Mutating a minibinder against a flavodoxin domain-containing protein

The target is a flavodoxin domain-containing protein from unclassified Euryarchaeota.

Target sequence: MKTLIVYDSKHGSTEKICNWIKEGIGDADICNVNNVSSLNYDLILVGSPIYFGKPLKSVISFLDDKRDELKNKRIIPFVVCIRNGKKYLSKLKKFIPNAEDGKIFRGRFLFHKLNKEECINFGRMMK

Starting binder sequence: DFLKSLDVDIAKELLQAIKANEGDPEKIKSLIKELLESQGKDFDEAMKKISVDSFISNLEKVVKQ

Co-folded model of the target and the binder:
């Protein structure tokens, strides 16, 4: 199985999560939305942080620009957010008509930490 | 005014943390930095345009709406 993890972020939390998901999968490519050269993969994970109540615009633009290429692909979305993850996952899924049920990861804020084990376990389930 | 788009529950959480640290301006600054970075903003750039007091006042307005 050939897996691509596509994301964008500004402060590295989503990038760390992607690396931990890859650690669980074992063999996956990680690519920022601005650097994607090929979508020839069996599984595509698409991730976005939630900034000021919205998925990151670069991720939305990628999904919109690649809509026709993505519509017949196996796609699993994920969001990184502090609160209301179901709402924001739903917002991201509007741009992915055939999305499978996705994943919500809690972002770092105040006393809340990123959960490395959760990310690795999610990756193991993708094998 | 980017705070107008901030999730109200996040704003409430930050305001509670700020109030719990009244009298500790360095801790309050650190809390604001954590919020800004959690939302993809650079602290130094954002705080060139707004004082800590104005930031807190705007945060209170978000919570009241």
């Amino acid at each position: 199985m050939k897996t691509l993890i596509v994301y964008d972020s500004k402060h590295g939390s989503t990038e760390k999560i992607c690396n931990w998901i890859k650690e669980g999968i074992g063999d996956a490519d990680i690519c920022n939305v601005n650097n994607v050269s090929s979508l020839n993969y069996d599984l595509i994970l698409v991730g976005s942080p939630i900034y000021f109540g919205k998925p990151l615009k670069s991720v939305i633009s990628f999904l919109d620009d690649k809509r026709d290429e993505l519509k017949n692909k196996r796609i699993i979305p994920f969001v990184v957010c502090i609160r209301n993850g179901k709402k924001y996952l739903s917002k991201l899924k509007k741009f992915i008509p055939n999305a499978e049920d996705g994943k919500i990861f809690r972002g770092r804020f105040l006393f809340h930490k990123l959960n490395k084990e959760e990310c690795i376990n999610f990756g193991r389930m993708m094998k | 005014d980017f705070l107008k788009s901030l999730d109200v529950d996040i704003a409430k959480e930050l305001l509670q943390a700020i109030k719990a640290n009244e009298g500790d301006p360095e801790k309050i600054k650190s809390l604001i930095k954590e919020l800004l970075e959690s939302q993809g903003k650079d602290f130094d750039e954002a705080m060139k345009k707004i004082s800590v007091d104005s930031f807190i006042s705007n945060l209170e307005k978000v919570v009241k709406q």

All structures and binding effects here are computed estimates that only experiments could confirm.

The first mutant carries D9N, which turns an acid in the binder's first helix into a neutral amide. The starting design cannot be placed reliably on the target, so Asp9 has no assignable partners. D9N is expected to weaken binding. The mutant has no dependable pose either, which leaves no contacts to explain the change. The starting sequence remains the working design, the one on which each new mutant is built.

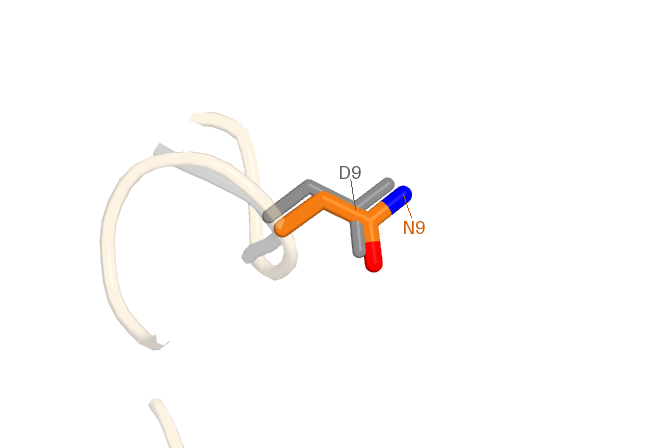
D9N, with the old binder laid onto the new pose, the old side chain gray and the new one orange; target residues, blue in these close-ups, are too distant to appear here. These views use one predicted model apiece and draw its polar contacts as dashes; the discussion ignores those that don't recur across predictions.

Next, I10P in the binder's first helix is combined with E34Q and E37R in its second. None of the original residues has known contacts. The variant shows reduced predicted binding to the target, and its placement stays uncertain. Proline tends to disrupt helices, and the other two mutations make the binder more positive, but these effects cannot be separated.

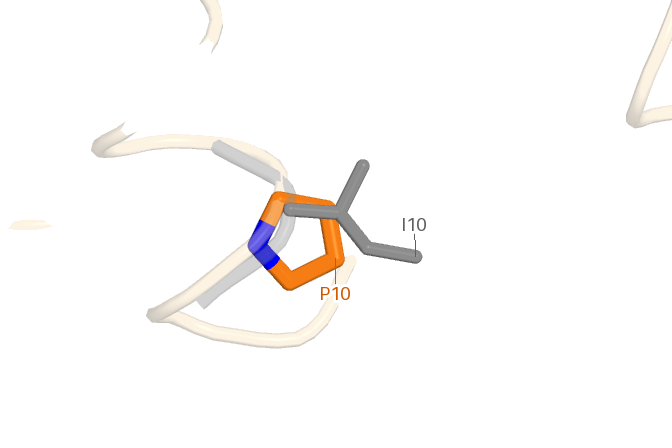
I10P, with the old binder laid onto the new pose and no target residue near enough to draw.

E34D and Q39F alter the binder's second helix, while G40D puts an acid in the loop after it, again with no earlier contacts to consult. For this trio, predicted binding is lower, and no trustworthy pose emerges. Replacing a flexible glycine could strain the loop, although either helix mutation might equally be responsible.

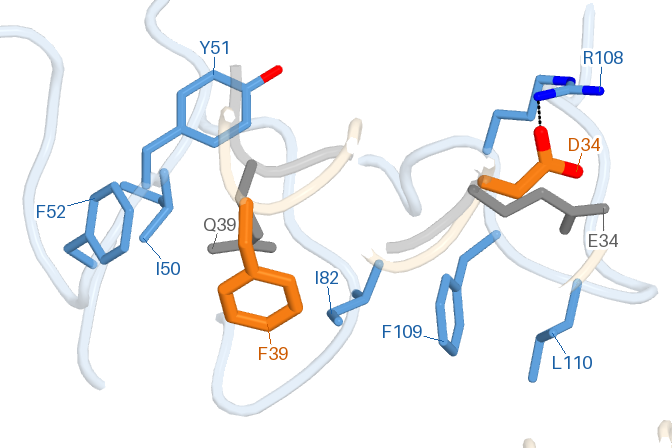
Q39F and E34D, with target residues including Tyr51, Phe52, Ile82, Phe109 and Leu110.

Another mutant joins F2P in the binder's opening loop with the charge reversal E13K in the first helix and L35I in the second. What the old residues touch is unknown. Together the mutations are expected to weaken binding. The complex remains ill defined, so the loss cannot be traced to any interaction.

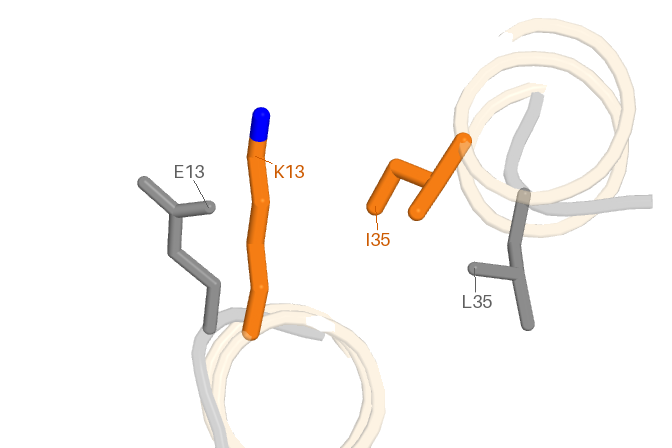
E13K and L35I, with the old binder laid onto the new pose and no target residue within drawing range.

L14F exchanges a first-helix leucine, whose partners are undetermined, for a larger aromatic residue. The L14F variant shows reduced binding in the prediction. The binder still has no settled position, so it is unclear whether the ring interferes with the target or with the binder's own fold.

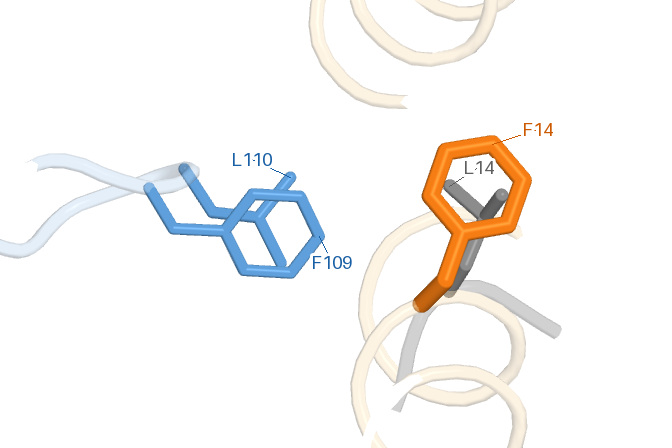
L14F, with target residues Phe109 and Leu110.

L6Y places a ring bearing a hydroxyl in the binder's opening loop, where Leu6 has no established contacts. For L6Y, computed binding is lower. Tyr6 cannot be located reliably against the target, and the cause stays open.

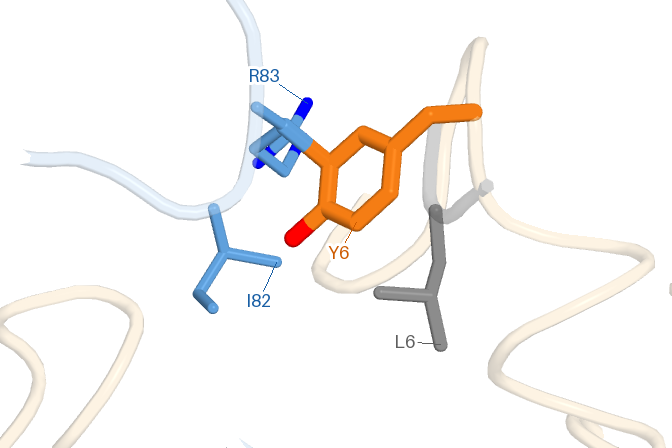
L6Y, with the old binder laid onto the new pose and target residues Ile82 and Arg83.

D9Q returns to the binder's Asp9, still without known partners, and substitutes a longer amide. D9Q is expected to weaken binding, and it yields no credible pose. Since asparagine and glutamine both fall short of aspartate, a reasonable inference is that the negative charge is useful here.

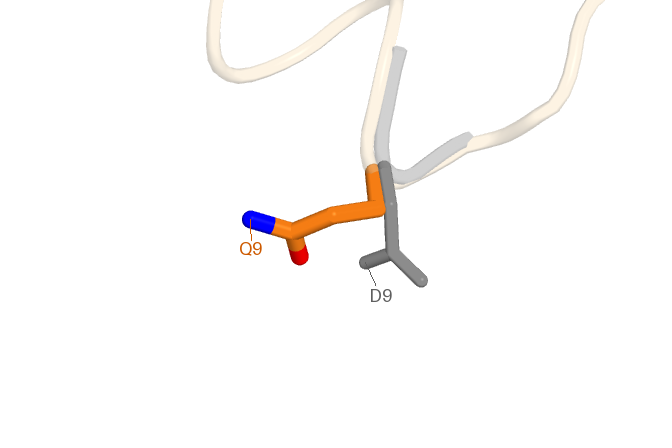
D9Q, with the old binder laid onto the new pose and no target residue close enough to show.

A17F adds bulk to the binder's first helix, while L35A trims a side chain and E37L removes a charge in the second. The original contacts are again undefined. This variant shows reduced predicted binding. With three simultaneous mutations and no clear docking arrangement, none can be singled out.

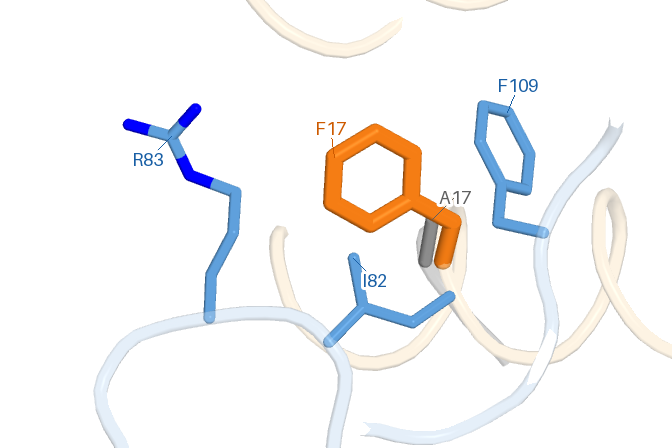
A17F, with the old binder laid onto the new pose and target residues Ile82, Arg83 and Phe109.

I10L keeps the size and hydrophobicity of the binder's Ile10, which has no assigned partners, but moves its branch point. For I10L, predicted binding is about steady. The pose remains uncertain, suggesting that rearranging the same atoms changes little. The starting sequence is still the working design.

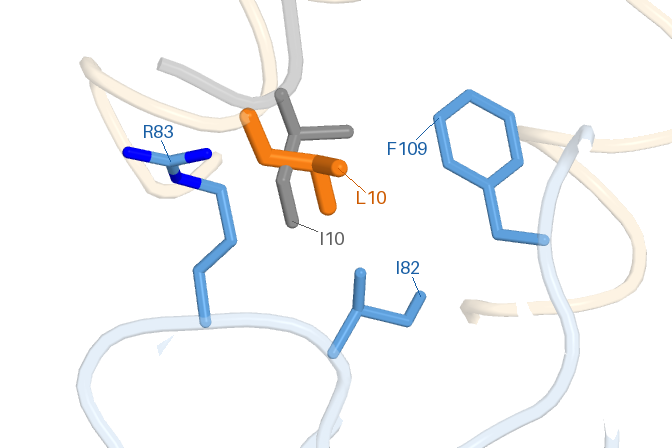
I10L, with target residues Ile82, Arg83 and Phe109.

I10V shortens that same isoleucine by one carbon and keeps the branch beside the backbone. I10V is expected to improve binding greatly. The binder now takes a well-defined pose, with Val10 nestled against the target's Ile82, Arg83 and Phe109. Valine succeeds where the larger isoleucine and leucine do not, so this largely nonpolar patch probably has room only for a compact side chain. The mutant becomes the working design.

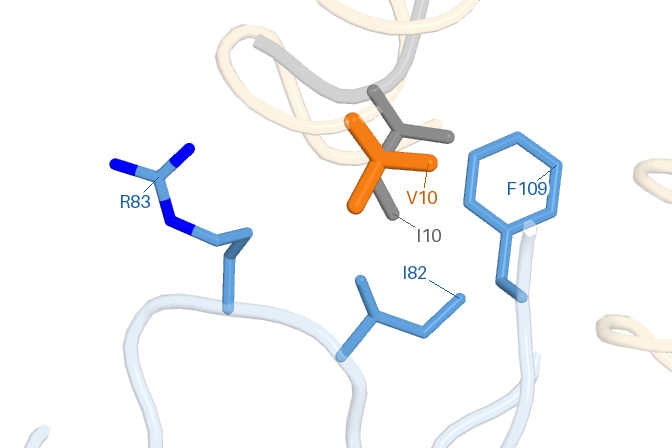
I10V, with target residues Ile82, Arg83 and Phe109.

A17Y, G40W and K41T are then made together. In the binder's first helix, Ala17 grazes the target's Leu110. In the loop after the second helix, Gly40 lies at the fringe of the target's Lys10, His11 and Tyr51, and Lys41 rests on the target's Phe52. The variant shows sharply reduced predicted binding, and the defined pose is lost. Two large rings may crowd places that suit small residues, and threonine lacks the long carbon chain that lysine can lay against an aromatic ring. Any of these could contribute, and none of the mutations is kept.

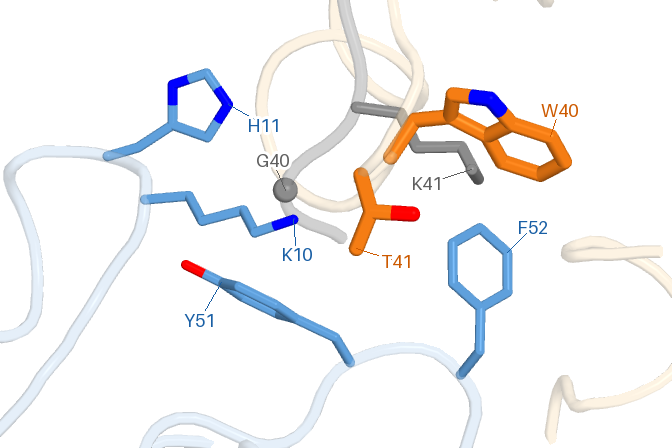
K41T and G40W, laid onto the earlier design's pose, with target residues Lys10, His11, Tyr51 and Phe52.

F2N puts a small polar residue in the binder's opening loop, where Phe2 leans on the target's Phe52. For F2N, modelled binding is essentially steady. Asn2 still lies against Phe52, which suggests that this contact does not depend on an aromatic ring. The working design retains Phe2.

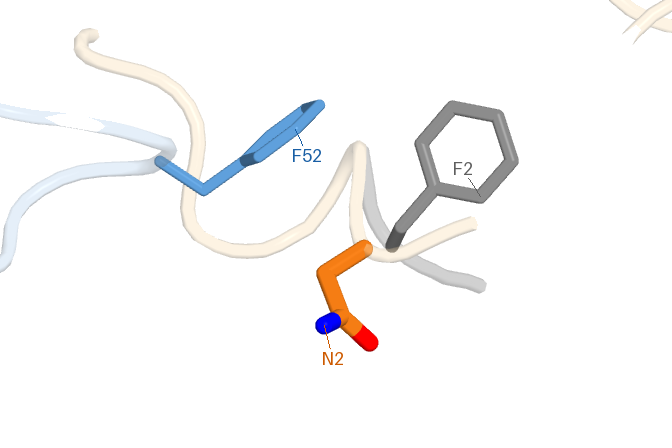
F2N, with target residue Phe52.

E37D shortens an acid in the binder's second helix, where Glu37 sits against the target's His11. E37D is expected to improve binding. Asp37 only brushes His11, so closer packing does not explain the gain. Perhaps the shorter side chain keeps its charge near the histidine with less crowding, or has less flexibility to lose in the complex. E37D joins I10V in the working design.

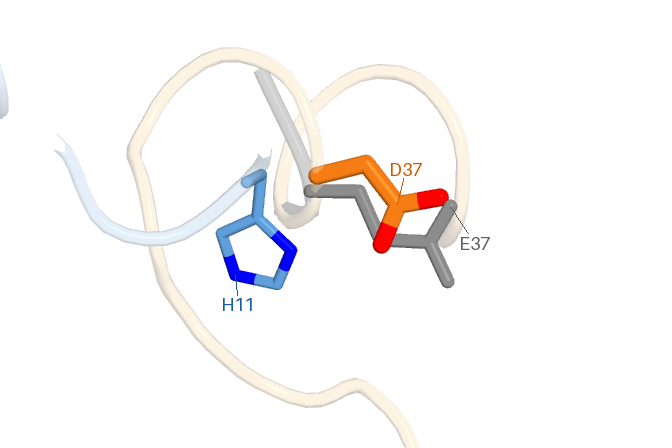
E37D, with target residue His11.

A17Y is now made alone, enlarging the binder alanine that just reaches the target's Leu110. The A17Y variant shows greatly reduced binding in the prediction and can no longer be placed reliably, so it is set aside. A faint contact need not mean spare room: tyrosine probably collides with the target or disturbs the binder's helices. This mutation might have been enough to cause the earlier triple mutant's loss, though that does not clear G40W or K41T.

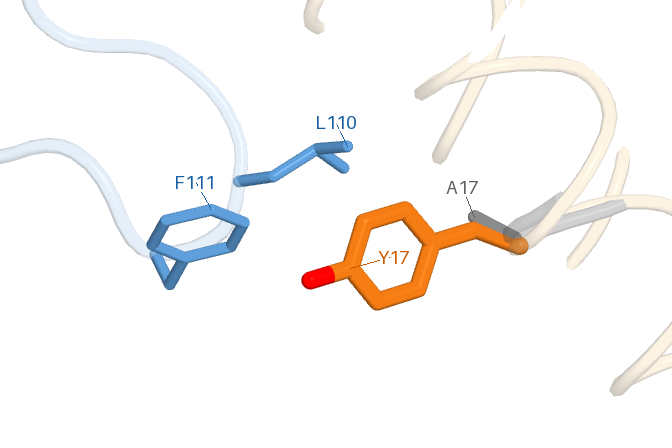
A17Y, laid onto the earlier design's pose, with target residues Leu110 and Phe111.

S38A removes the hydroxyl from a serine in the binder's second helix that lies against the target's Phe109. For S38A, predicted binding is lower. Ala38 still meets Phe109, so the contacts offer no explanation, although the result cautions against assuming that a nonpolar neighbour always calls for a less polar residue. Ser38 stays.

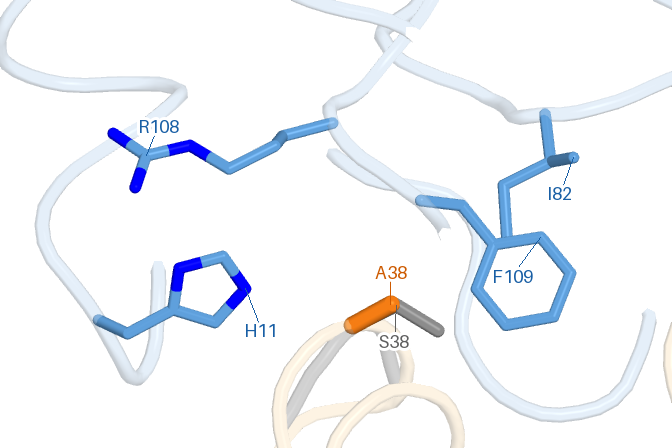
S38A, with target residues His11, Ile82, Arg108 and Phe109.

S5G, L31G and E34S each shrink a binder side chain. In the opening loop, Ser5 touches the target's Phe52 and shares a backbone-to-backbone hydrogen bond with its Gly53. In the second helix, Leu31 skims the target's Phe109 and Leu110, while Glu34 presses on both and hydrogen bonds to the Leu110 backbone. The combination is expected to improve binding.

Gly5 gives up the Phe52 contact but keeps the bond to Gly53, which needs no side chain. Gly31 only grazes Leu110, and Ser34 leaves Phe109 while preserving both its packing and its hydrogen bond with Leu110. Elsewhere, the binder's Glu13 gains contact with the target's Phe109, and its Ser38 with Ile82, while its Phe2 parts from Phe52 and its Leu14 from Phe109. Less bulk may let the helices settle differently around the target loop, but no single mutation can be credited. All three enter the working design.

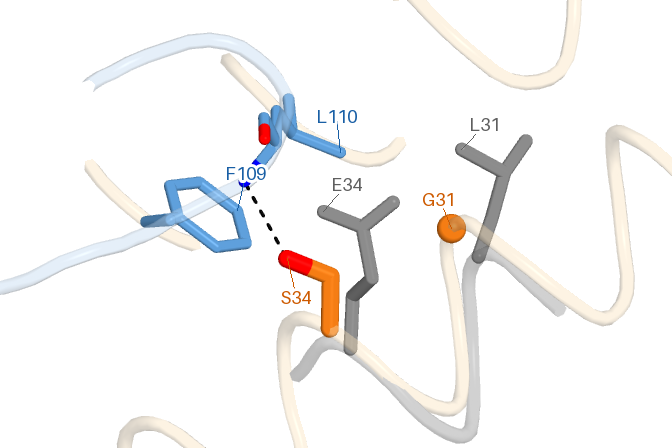
E34S and L31G, with target residues Phe109 and Leu110.

L3I and D7N in the binder's opening loop are combined with L35N in its second helix. Leu3 lightly touches the target's Phe52, Asp7 hydrogen bonds to the target's Asn84 and Tyr88 while resting against the latter, and Leu35 lies on the target's Phe109. The variant shows much weaker predicted binding and has no reliable pose. An amide accepts hydrogen bonds less strongly than the carboxylate of Asp7, and it is a poor substitute for leucine beside an aromatic ring. Both explanations are plausible, but neither is isolated from the other or from L3I. The working design is unchanged.

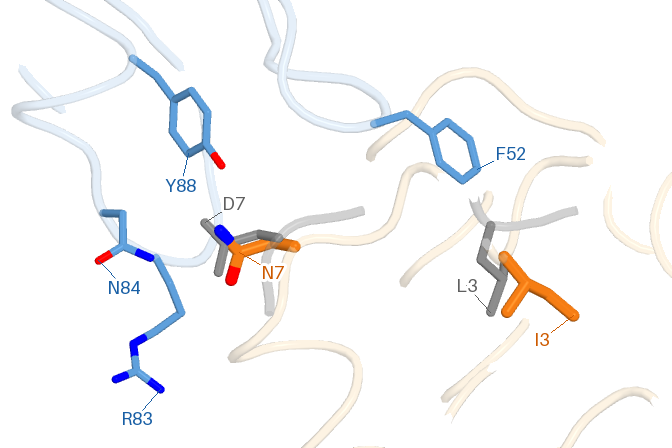
D7N and L3I, laid onto the earlier design's pose, with target residues Phe52, Arg83, Asn84 and Tyr88.

Q39V puts a short, branched residue in the binder's second helix, where Gln39 lies against the target's Phe52 and hydrogen bonds to its backbone. For Q39V, predicted binding is far lower, and the binder's placement becomes uncertain. Valine has neither the reach nor the amide of glutamine and is less at home in a helix, so it probably removes an anchor at Phe52. Gln39 is retained.

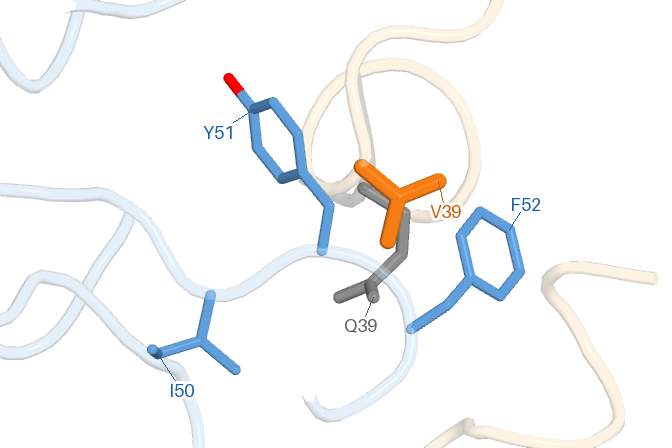
Q39V, laid onto the earlier design's pose, with target residues Ile50, Tyr51 and Phe52.

The best design overall carries S5G, I10V, L31G, E34S and E37D. It has a confidently modelled interface and is predicted to bind far better than the starting design.

Final binder sequence: DFLKGLDVDVAKELLQAIKANEGDPEKIKSGIKSLLDSQGKDFDEAMKKISVDSFISNLEKVVKQ

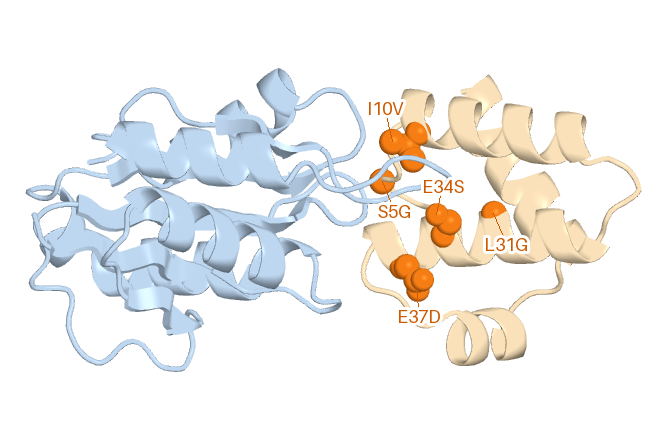
The whole final complex, with the target pale blue, the binder pale orange and the side chains that differ from the start as orange spheres.

Against this target, the predictions favor a compact hydrophobic residue at binder position 10, facing the target's Ile82, Arg83 and Phe109. Valine there gives the only large predicted gain. Around it, the binder's Leu35 supplies nonpolar contact with Phe109, and small polar residues fit alongside: Ser38 meets the target's Ile82 and Phe109, and Ser34 bonds to its Leu110 backbone. Ser34 is supported only as part of a set with Gly5 and Gly31.

The modelled interface also favors acids along the binder's opening loop and first helix. Asp7 bonds to the target's Asn84 and Tyr88, and Asp9 to its Asn84 while lying against Arg83. Glu13 forms salt bridges with the target's Arg83 and Arg106 and a hydrogen bond with its His112. Of these three acids, only Asp9 is tested alone. At the target's Phe52, the binder's Leu6, Gln39 and Lys41 provide packing, with Gln39 and Gly5 bonding to the backbone of that target loop. Near the target's His11, aspartate is preferred to glutamate at binder position 37, which makes a backbone hydrogen bond to the histidine in the final model.

The predictions argue against tyrosine at binder position 17 and valine at 39 most strongly, and also against alanine at 38 and the larger aliphatic residues at 10. In the starting sequence they disfavor neutral amides at 9, tyrosine at 6 and phenylalanine at 14. Overall, they favor modest side chains that fit closely around the target's loops, with the polar groups that anchor the binder left in place.